Student: The target is a hemerythrin from unclassified Candidatus Margulisiibacteriota.

Target sequence: MDFIVWNDTYSLNVANINEQHKELFELINNFYRGVDKSINKKTLSKVLAEFLNYTKYHFSTEETFLHKHDYPYYEEHKLVHDKFIMEIVDFQKAFNNDDIQPTIELLKFIKNWLISHIFIMDKQYSTYFQENDMIPG

Starting nanobody: EVQLQESGGGLVQAGGSLRLSCAASGRTDNISSMGWFRQAPGKEREFVAEIRWFTGGTYYADSVKGRFTISRDNAKNTVYLQMNSLKPEDTAVYYCAATDINSGRPDYWGQGTQVTVSS

Modelled complex:
């Protein structure tokens, strides 16, 4: 059973963003399984790096779109993205340095962060564009 | 709703040390970070230090790096600011702040605690 499961309640009116969110769910599930099964550090470090790199790509996609369309809360949205990236980058650095180990609690935090972010902040911009008859993309 | 309660402020001689505490209560489930800001007389409130709630990452203003240390006690939902090598310029009201995971800026503030550093 997957740690995080996508369903249509996560869907936005932006197809490519929806596909990127689904990919994030899969990457989180891979990270969770790696931690849960206690896979070796080299493999787990690669899984974390893949998650982080895709997250950066996804945030850049959203930020470029929001900025291009003059979304009123672009700066707030980007700030939340930047803080999450900084936190995971700092964790990755400490993990690679053998100072810390990923835990199930970290995975629960990442899952809760993403779900809340989609339902609160991403839904906010999706609603904004629908109300202004804009096609995100 | 999150409530923040600071303690540990006071009067201290230059070169001395002081430890501030901030206890968080209420609905803390979605707090992503906690930290400290300060406001000196006649100045705008400025960032001092922040700790990320789940990873433990710490961040400092340049003016306090190497002298101040932020830490936390997960069991008590409490954040500490250890202030060493205090200078008169550190005199300010220190505010505890907490940031929701959906926000890039502090959402909750304490009442503040006065720190006075005498020369």
């Amino acid at each position: 059973m997957d740690f995080i499961v996508w369903n249509d309640t996560y869907s936005l009116n932006v197809a490519n963003i929806n596909e990127q969110h689904k990919e994030l769910f899969e990457l989180i599930n891979n990270f969770y399984r790696g931690v849960d099964k206690s896979i070796n550090k080299k493999t787990l470090s690669k899984v974390l790096a893949e998650f982080l790199n895709y997250t950066k790509y996804h945030f850049s996609t959203e930020e470029t779109f929001l900025h291009k369309h003059d979304y009123p809360y672009y700066e707030e949205h980007k700030l939340v993205h930047d803080k999450f990236i900084m936190e995971i980058v700092d964790f990755q650095k400490a993990f690679n340095n053998d100072d810390i180990q990923p835990t199930i609690e970290l995975l629960k935090f990442i899952k809760n962060w993403l779900i809340s972010h989609i339902f609160i902040m991403d839904k906010q911009y999706s609603t904004y564009f629908q109300e202004n008859d804009m096609i995100p993309g | 709703e999150v409530q923040l309660q600071e303690s540990g402020g006071g009067l201290v001689q230059a070169g001395g040390s002081l430890r501030l505490s901030c206890a968080a209560s209420g609905r803390t489930d979605n707090i992503s970070s906690m930290g400290w800001f300060r406001q000196a007389p006649g100045k705008e409130r400025e960032f001092v230090a922040e700790i990320r709630w789940f990873t433990g990452g710490t961040y400092y203003a340049d003016s306090v790096k190497g002298r101040f240390t932020i830490s936390r006690d997960n069991a008590k939902n409490t954040v500490y600011l250890q202030m060493n090598s205090l200078k008169p310029e550190d005199t300010a009201v220190y505010y505890c702040a907490a940031t929701d995971i959906n926000s890039g800026r502090p959402d909750y503030w304490g009442q503040g605690t006065q720190v006075t550093v005498s020369s």

Tutor: All structures and outcomes here are computed predictions, with no experimental confirmation.

Student: What does R52A+W53R+I101Q do to the nanobody?

Tutor: Binder R52 touches target K83 and E87, W53 has no steady partner, and I101 lies against target W113 and S116. Predicted binding is about unchanged, so the starting design stays. A52 keeps only E87 and Q101 only W113. Removing a positive charge near K83 may offset the lost contacts.

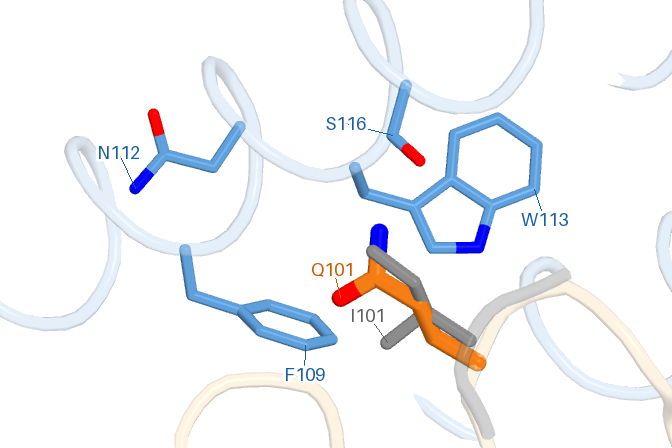
I101Q beside target W113 and S116, with the old side chain gray, the new one orange and target residues blue. Here and below, any dashes link polar atoms that lie close in one sampled model; the text follows the consensus of the predictions, so the two can differ.

Student: And Y59W?

Tutor: Binder Y59 rests on target M86 and hydrogen-bonds to target D90. The variant is predicted to bind worse and cannot be placed confidently. Tryptophan is bulkier and lacks the hydroxyl that probably suits D90.

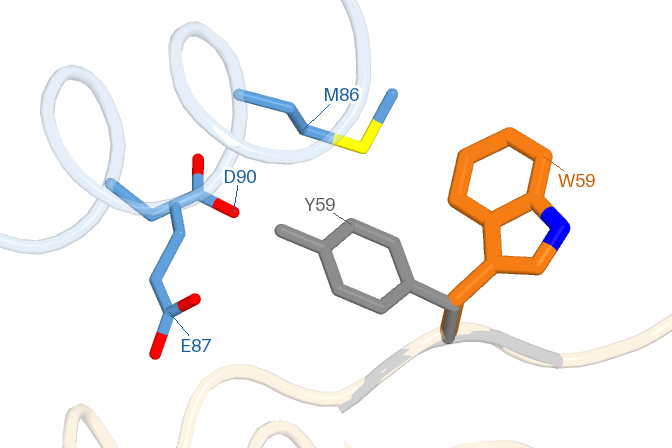
Y59W laid onto the earlier pose, near target M86, E87 and D90.

Student: What about R52Y+T55V+N102L?

Tutor: Besides R52's contacts, this involves hydrogen bonds from binder T55 to target E87 and from binder N102 to target S116. Predicted binding is weaker, with no reliable pose. Valine and leucine cannot form side-chain hydrogen bonds, which may contribute.

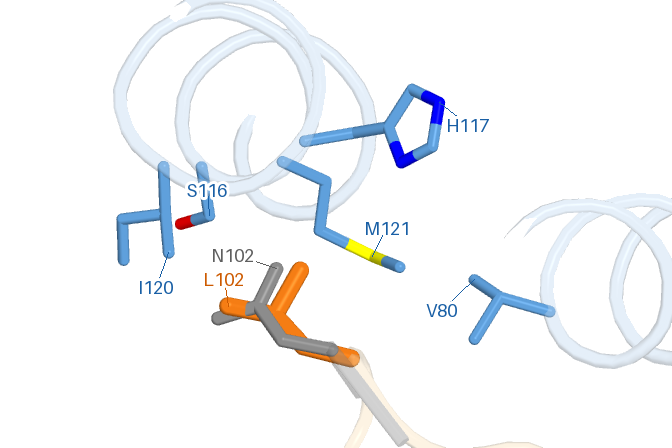
N102L near target S116, H117, I120 and M121.

Student: E50I+Y59T?

Tutor: Binder E50 forms a salt bridge with target K83, while Y59 meets target M86 and D90. This is predicted to bind worse. Its placement is uncertain, but losing either the charge or the ring could be responsible.

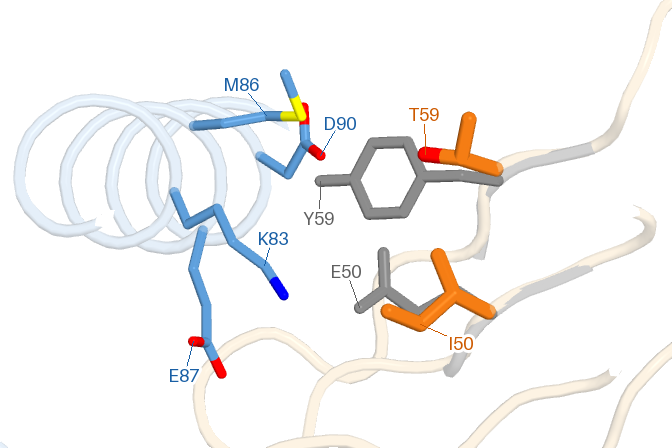
E50I+Y59T laid onto the earlier pose, near target K83, M86 and D90.

Student: How does D29W+N30S+Y59R fare?

Tutor: In CDR1, D29 has no steady contact and N30 grazes target N112; Y59 bonds to target D90. Predicted binding is weaker and the pose unresolved. All three replacements of Y59 accompany a loss, suggesting that tyrosine suits this spot.

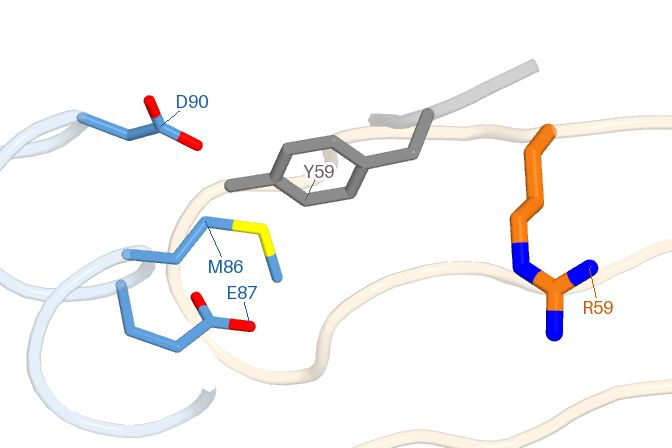
Y59R near target M86, E87 and D90.

Student: And T55V alone?

Tutor: T55, in CDR2, hydrogen-bonds to target E87 and touches target F91. The variant is predicted to bind worse, without a dependable pose. Valine is similar in size, so the missing hydroxyl probably matters in this setting.

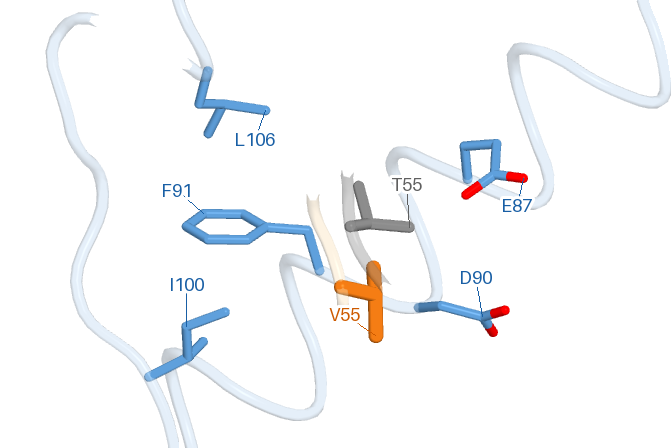
T55V near target E87, D90 and F91.

Student: What about G104V?

Tutor: G104, in CDR3, only brushes target L79, V80 and K83. Predicted binding is much the same, so the start remains the best design so far. Valine settles against L79 and V80, but contacts around K83 are both gained and lost, perhaps cancelling the benefit.

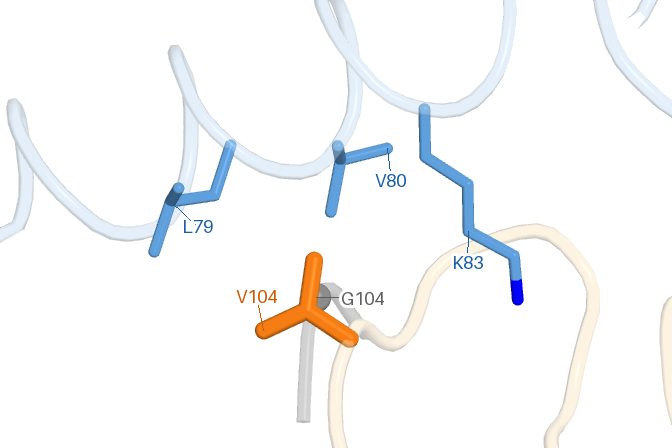
G104V beside target L79, V80 and K83.

Student: And T55V+N102Q+G104V?

Tutor: T55 bonds to target E87, N102 bonds to target S116, and G104 skims the surface. This is predicted to bind better and becomes the best design so far. Q102 hydrogen-bonds to target S116, H117 and the W113 backbone. V55 meets target E87, F91 and F109, and V104 covers target L79, V80 and K83. Neither valine helps alone, so glutamine's longer reach is a plausible reason, though the substitutions may depend on each other.

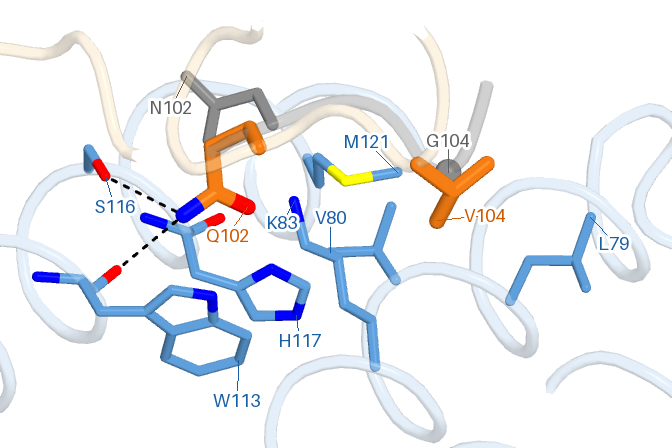
N102Q+G104V with target L79, V80, W113, S116 and H117.

Student: What does D29F+D100G do?

Tutor: Binder D29 has no steady partner, and D100 grazes target K83. Predicted binding is stronger, and both substitutions carry forward. F29 just reaches target N112 and G100 still grazes K83, so the contacts do not explain the gain.

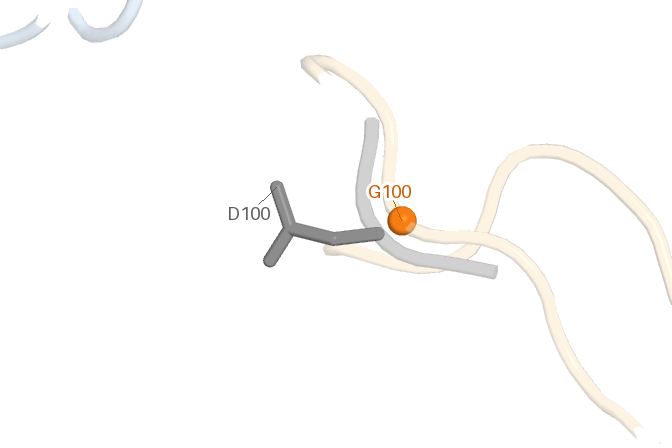
D100G, with no target residue close enough to draw.

Student: S32Q?

Tutor: Binder S32 hydrogen-bonds to target K83. Predicted binding holds level, and serine stays. Glutamine leans on target F109 instead, apparently an even trade.

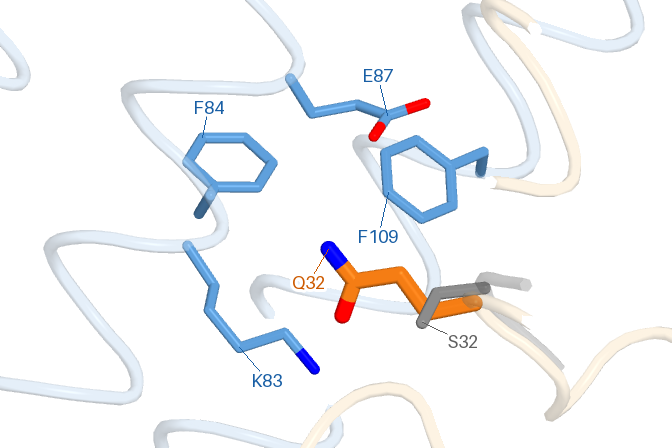
S32Q near target K83, E87 and F109.

Student: How about F29M+S103R+V104G?

Tutor: F29 brushes target N112, S103's backbone bonds to target K83, and V104 covers target L79, V80 and K83. The variant is predicted to bind far worse. R103 gains a salt bridge with target E76, but hydrogen bonds from binder positions 32 and 103 to K83 disappear, and glycine leaves the hydrophobic patch almost bare. Those losses probably outweigh the new charge pair.

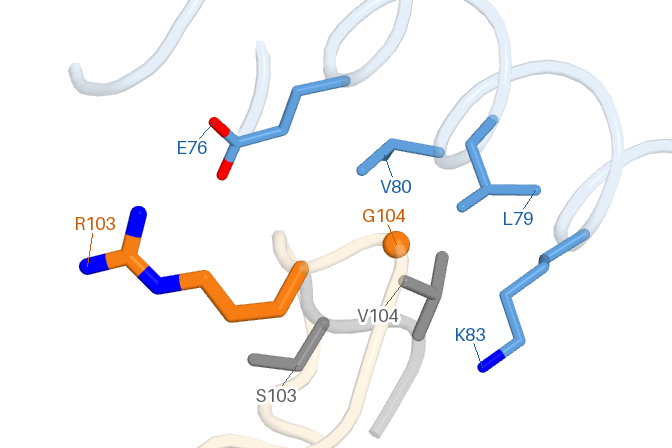
S103R+V104G near target E76, L79, V80 and K83.

Student: R52T+V55M?

Tutor: Binder R52 now touches target E87 and forms a salt bridge with target D90, while V55 sits on target F91. Predicted binding is similar, so neither is kept. T52 retains only E87, and M55 touches both D90 and F91, possibly compensating for the lost bridge.

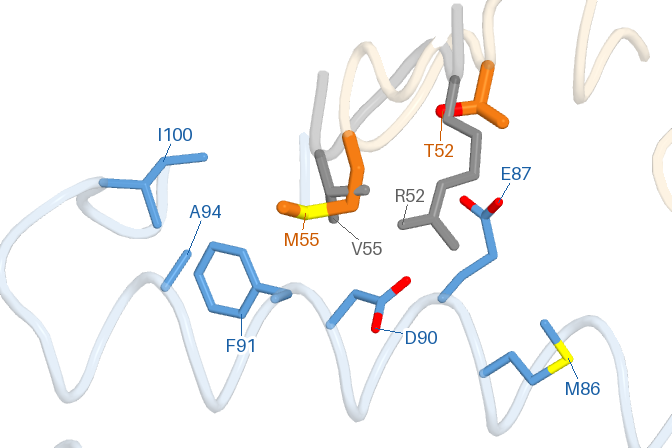
R52T+V55M near target E87, D90 and F91.

Student: And F29M+T99S+S103G?

Tutor: F29 and T99 lightly touch target N112 and K83 respectively, and S103's backbone bonds to K83. This is predicted to bind worse. G103 keeps that bond, but M29 has no steady contact and binder Q102 loses its bond to target S116. A more flexible CDR3 might be the cause.

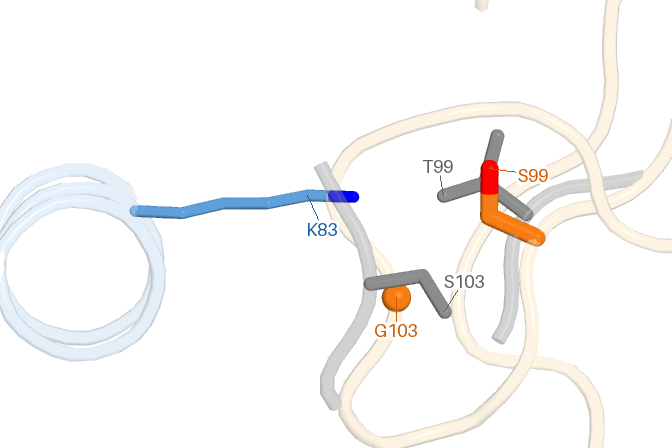
T99S+S103G beside target K83.

Student: What about S32N+Q102I?

Tutor: S32 hydrogen-bonds to target K83, and Q102 to target W113, S116 and H117. Predicted binding is weaker. N32 turns to target E87 and F109, while I102 extends its packing to target I120 and M121 but makes no hydrogen bonds. Extra hydrophobic contact seems a poor exchange for the polar network, though S32N may share the blame.

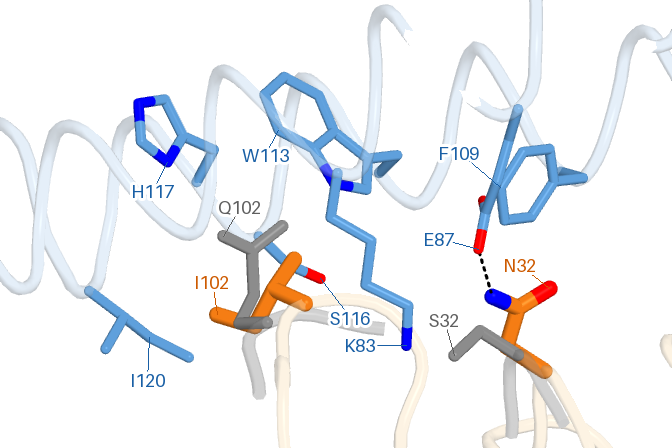
S32N+Q102I with target K83, E87, W113, S116 and H117.

Student: R52Y+W53L+G57K?

Tutor: R52 contacts target E87 and D90, while binder W53 and G57 have no steady partners. The variant is predicted to bind better and becomes the best design so far. Y52 lies across target K83, M86 and E87, and K57 reaches D90. The ring may add packing while lysine keeps a positive charge near D90, but neither effect is isolated.

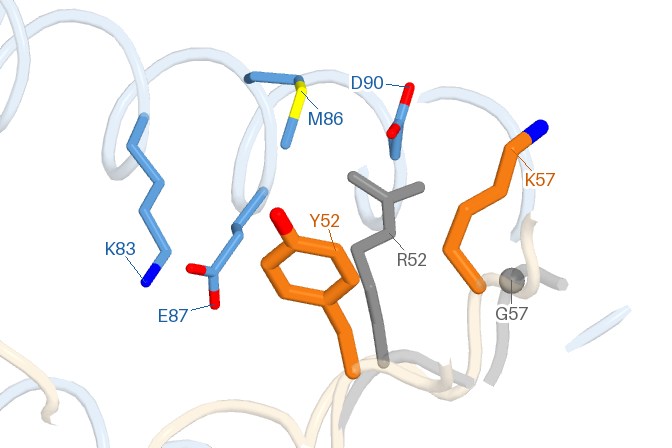
R52Y+G57K beside target K83, M86, E87 and D90.

Student: What does F54L do?

Tutor: Binder F54 rests against target F109. Predicted binding is stronger, and the substitution is kept. Leucine touches both target L106 and F109, and binder Q102 gains packing against target W113. The smaller, branched side chain probably fits this hydrophobic patch more closely.

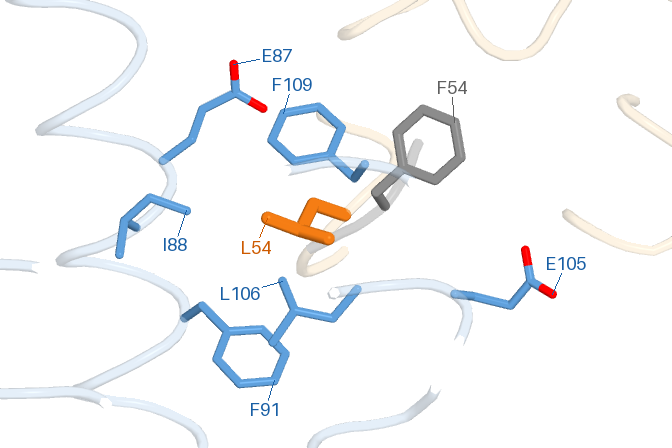
F54L near target F91, L106 and F109.

Student: And S32D+L54F?

Tutor: S32 bonds to target K83, and L54 touches target L106 and F109. Predicted binding is about the same, so neither is adopted. D32 forms a salt bridge with K83 but sits near the like charge of target E87. F54 loses L106, and binder K57 loses a salt bridge with target D90. Since leucine is favored when position 54 changes alone, D32 may be making up the difference.

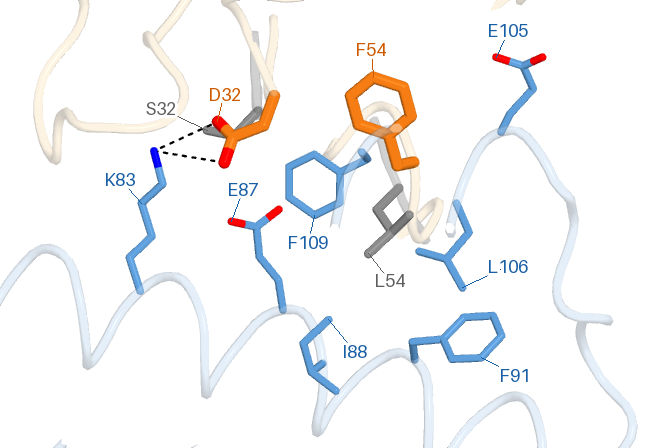
S32D+L54F near target K83, E87, L106 and F109.

Student: Which design is best overall?

Tutor: The one carrying D29F+R52Y+W53L+F54L+T55V+G57K+D100G+N102Q+G104V. It is predicted to bind far better than the start, with a confidently modelled interface.

Its sequence: EVQLQESGGGLVQAGGSLRLSCAASGRTFNISSMGWFRQAPGKEREFVAEIYLLVGKTYYADSVKGRFTISRDNAKNTVYLQMNSLKPEDTAVYYCAATGIQSVRPDYWGQGTQVTVSS

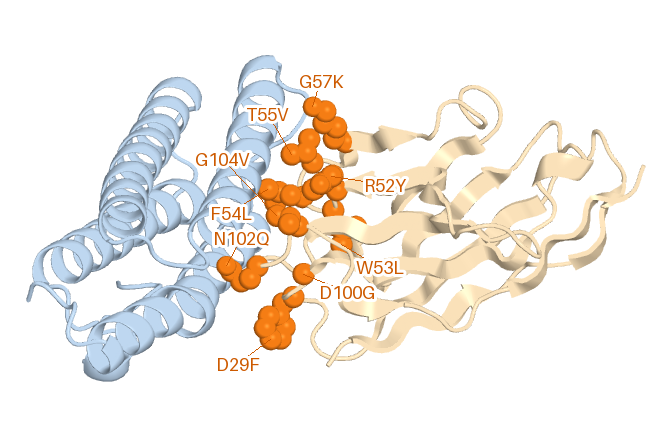
The final complex, with the target pale blue, the binder pale orange and side chains that differ from the start as orange spheres.

Student: What does this target want from a binder?

Tutor: The predictions favor CDR2 and CDR3 covering hydrophobic patches on its helices while pairing with nearby polar groups. In CDR2, that means leucine at 54 against target L106 and F109, the one gain traced to a single substitution. Supported only in combinations are tyrosine at 52 over target M86 and E87, valine at 55 on target F91, and lysine at 57 beside target D90.

In CDR3, they favor glutamine at 102 bonding to target W113, S116 and H117, flanked by isoleucine at 101 on W113 and valine at 104 on target L79 and V80. Target K83 is held by hydrogen bonds from binder S32 and the backbones of G100 and S103.

They disfavor replacing binder Y59 or introducing T55V alone, as well as combinations that put a hydrophobic side chain at 102 or introduce glycine at 103 or 104.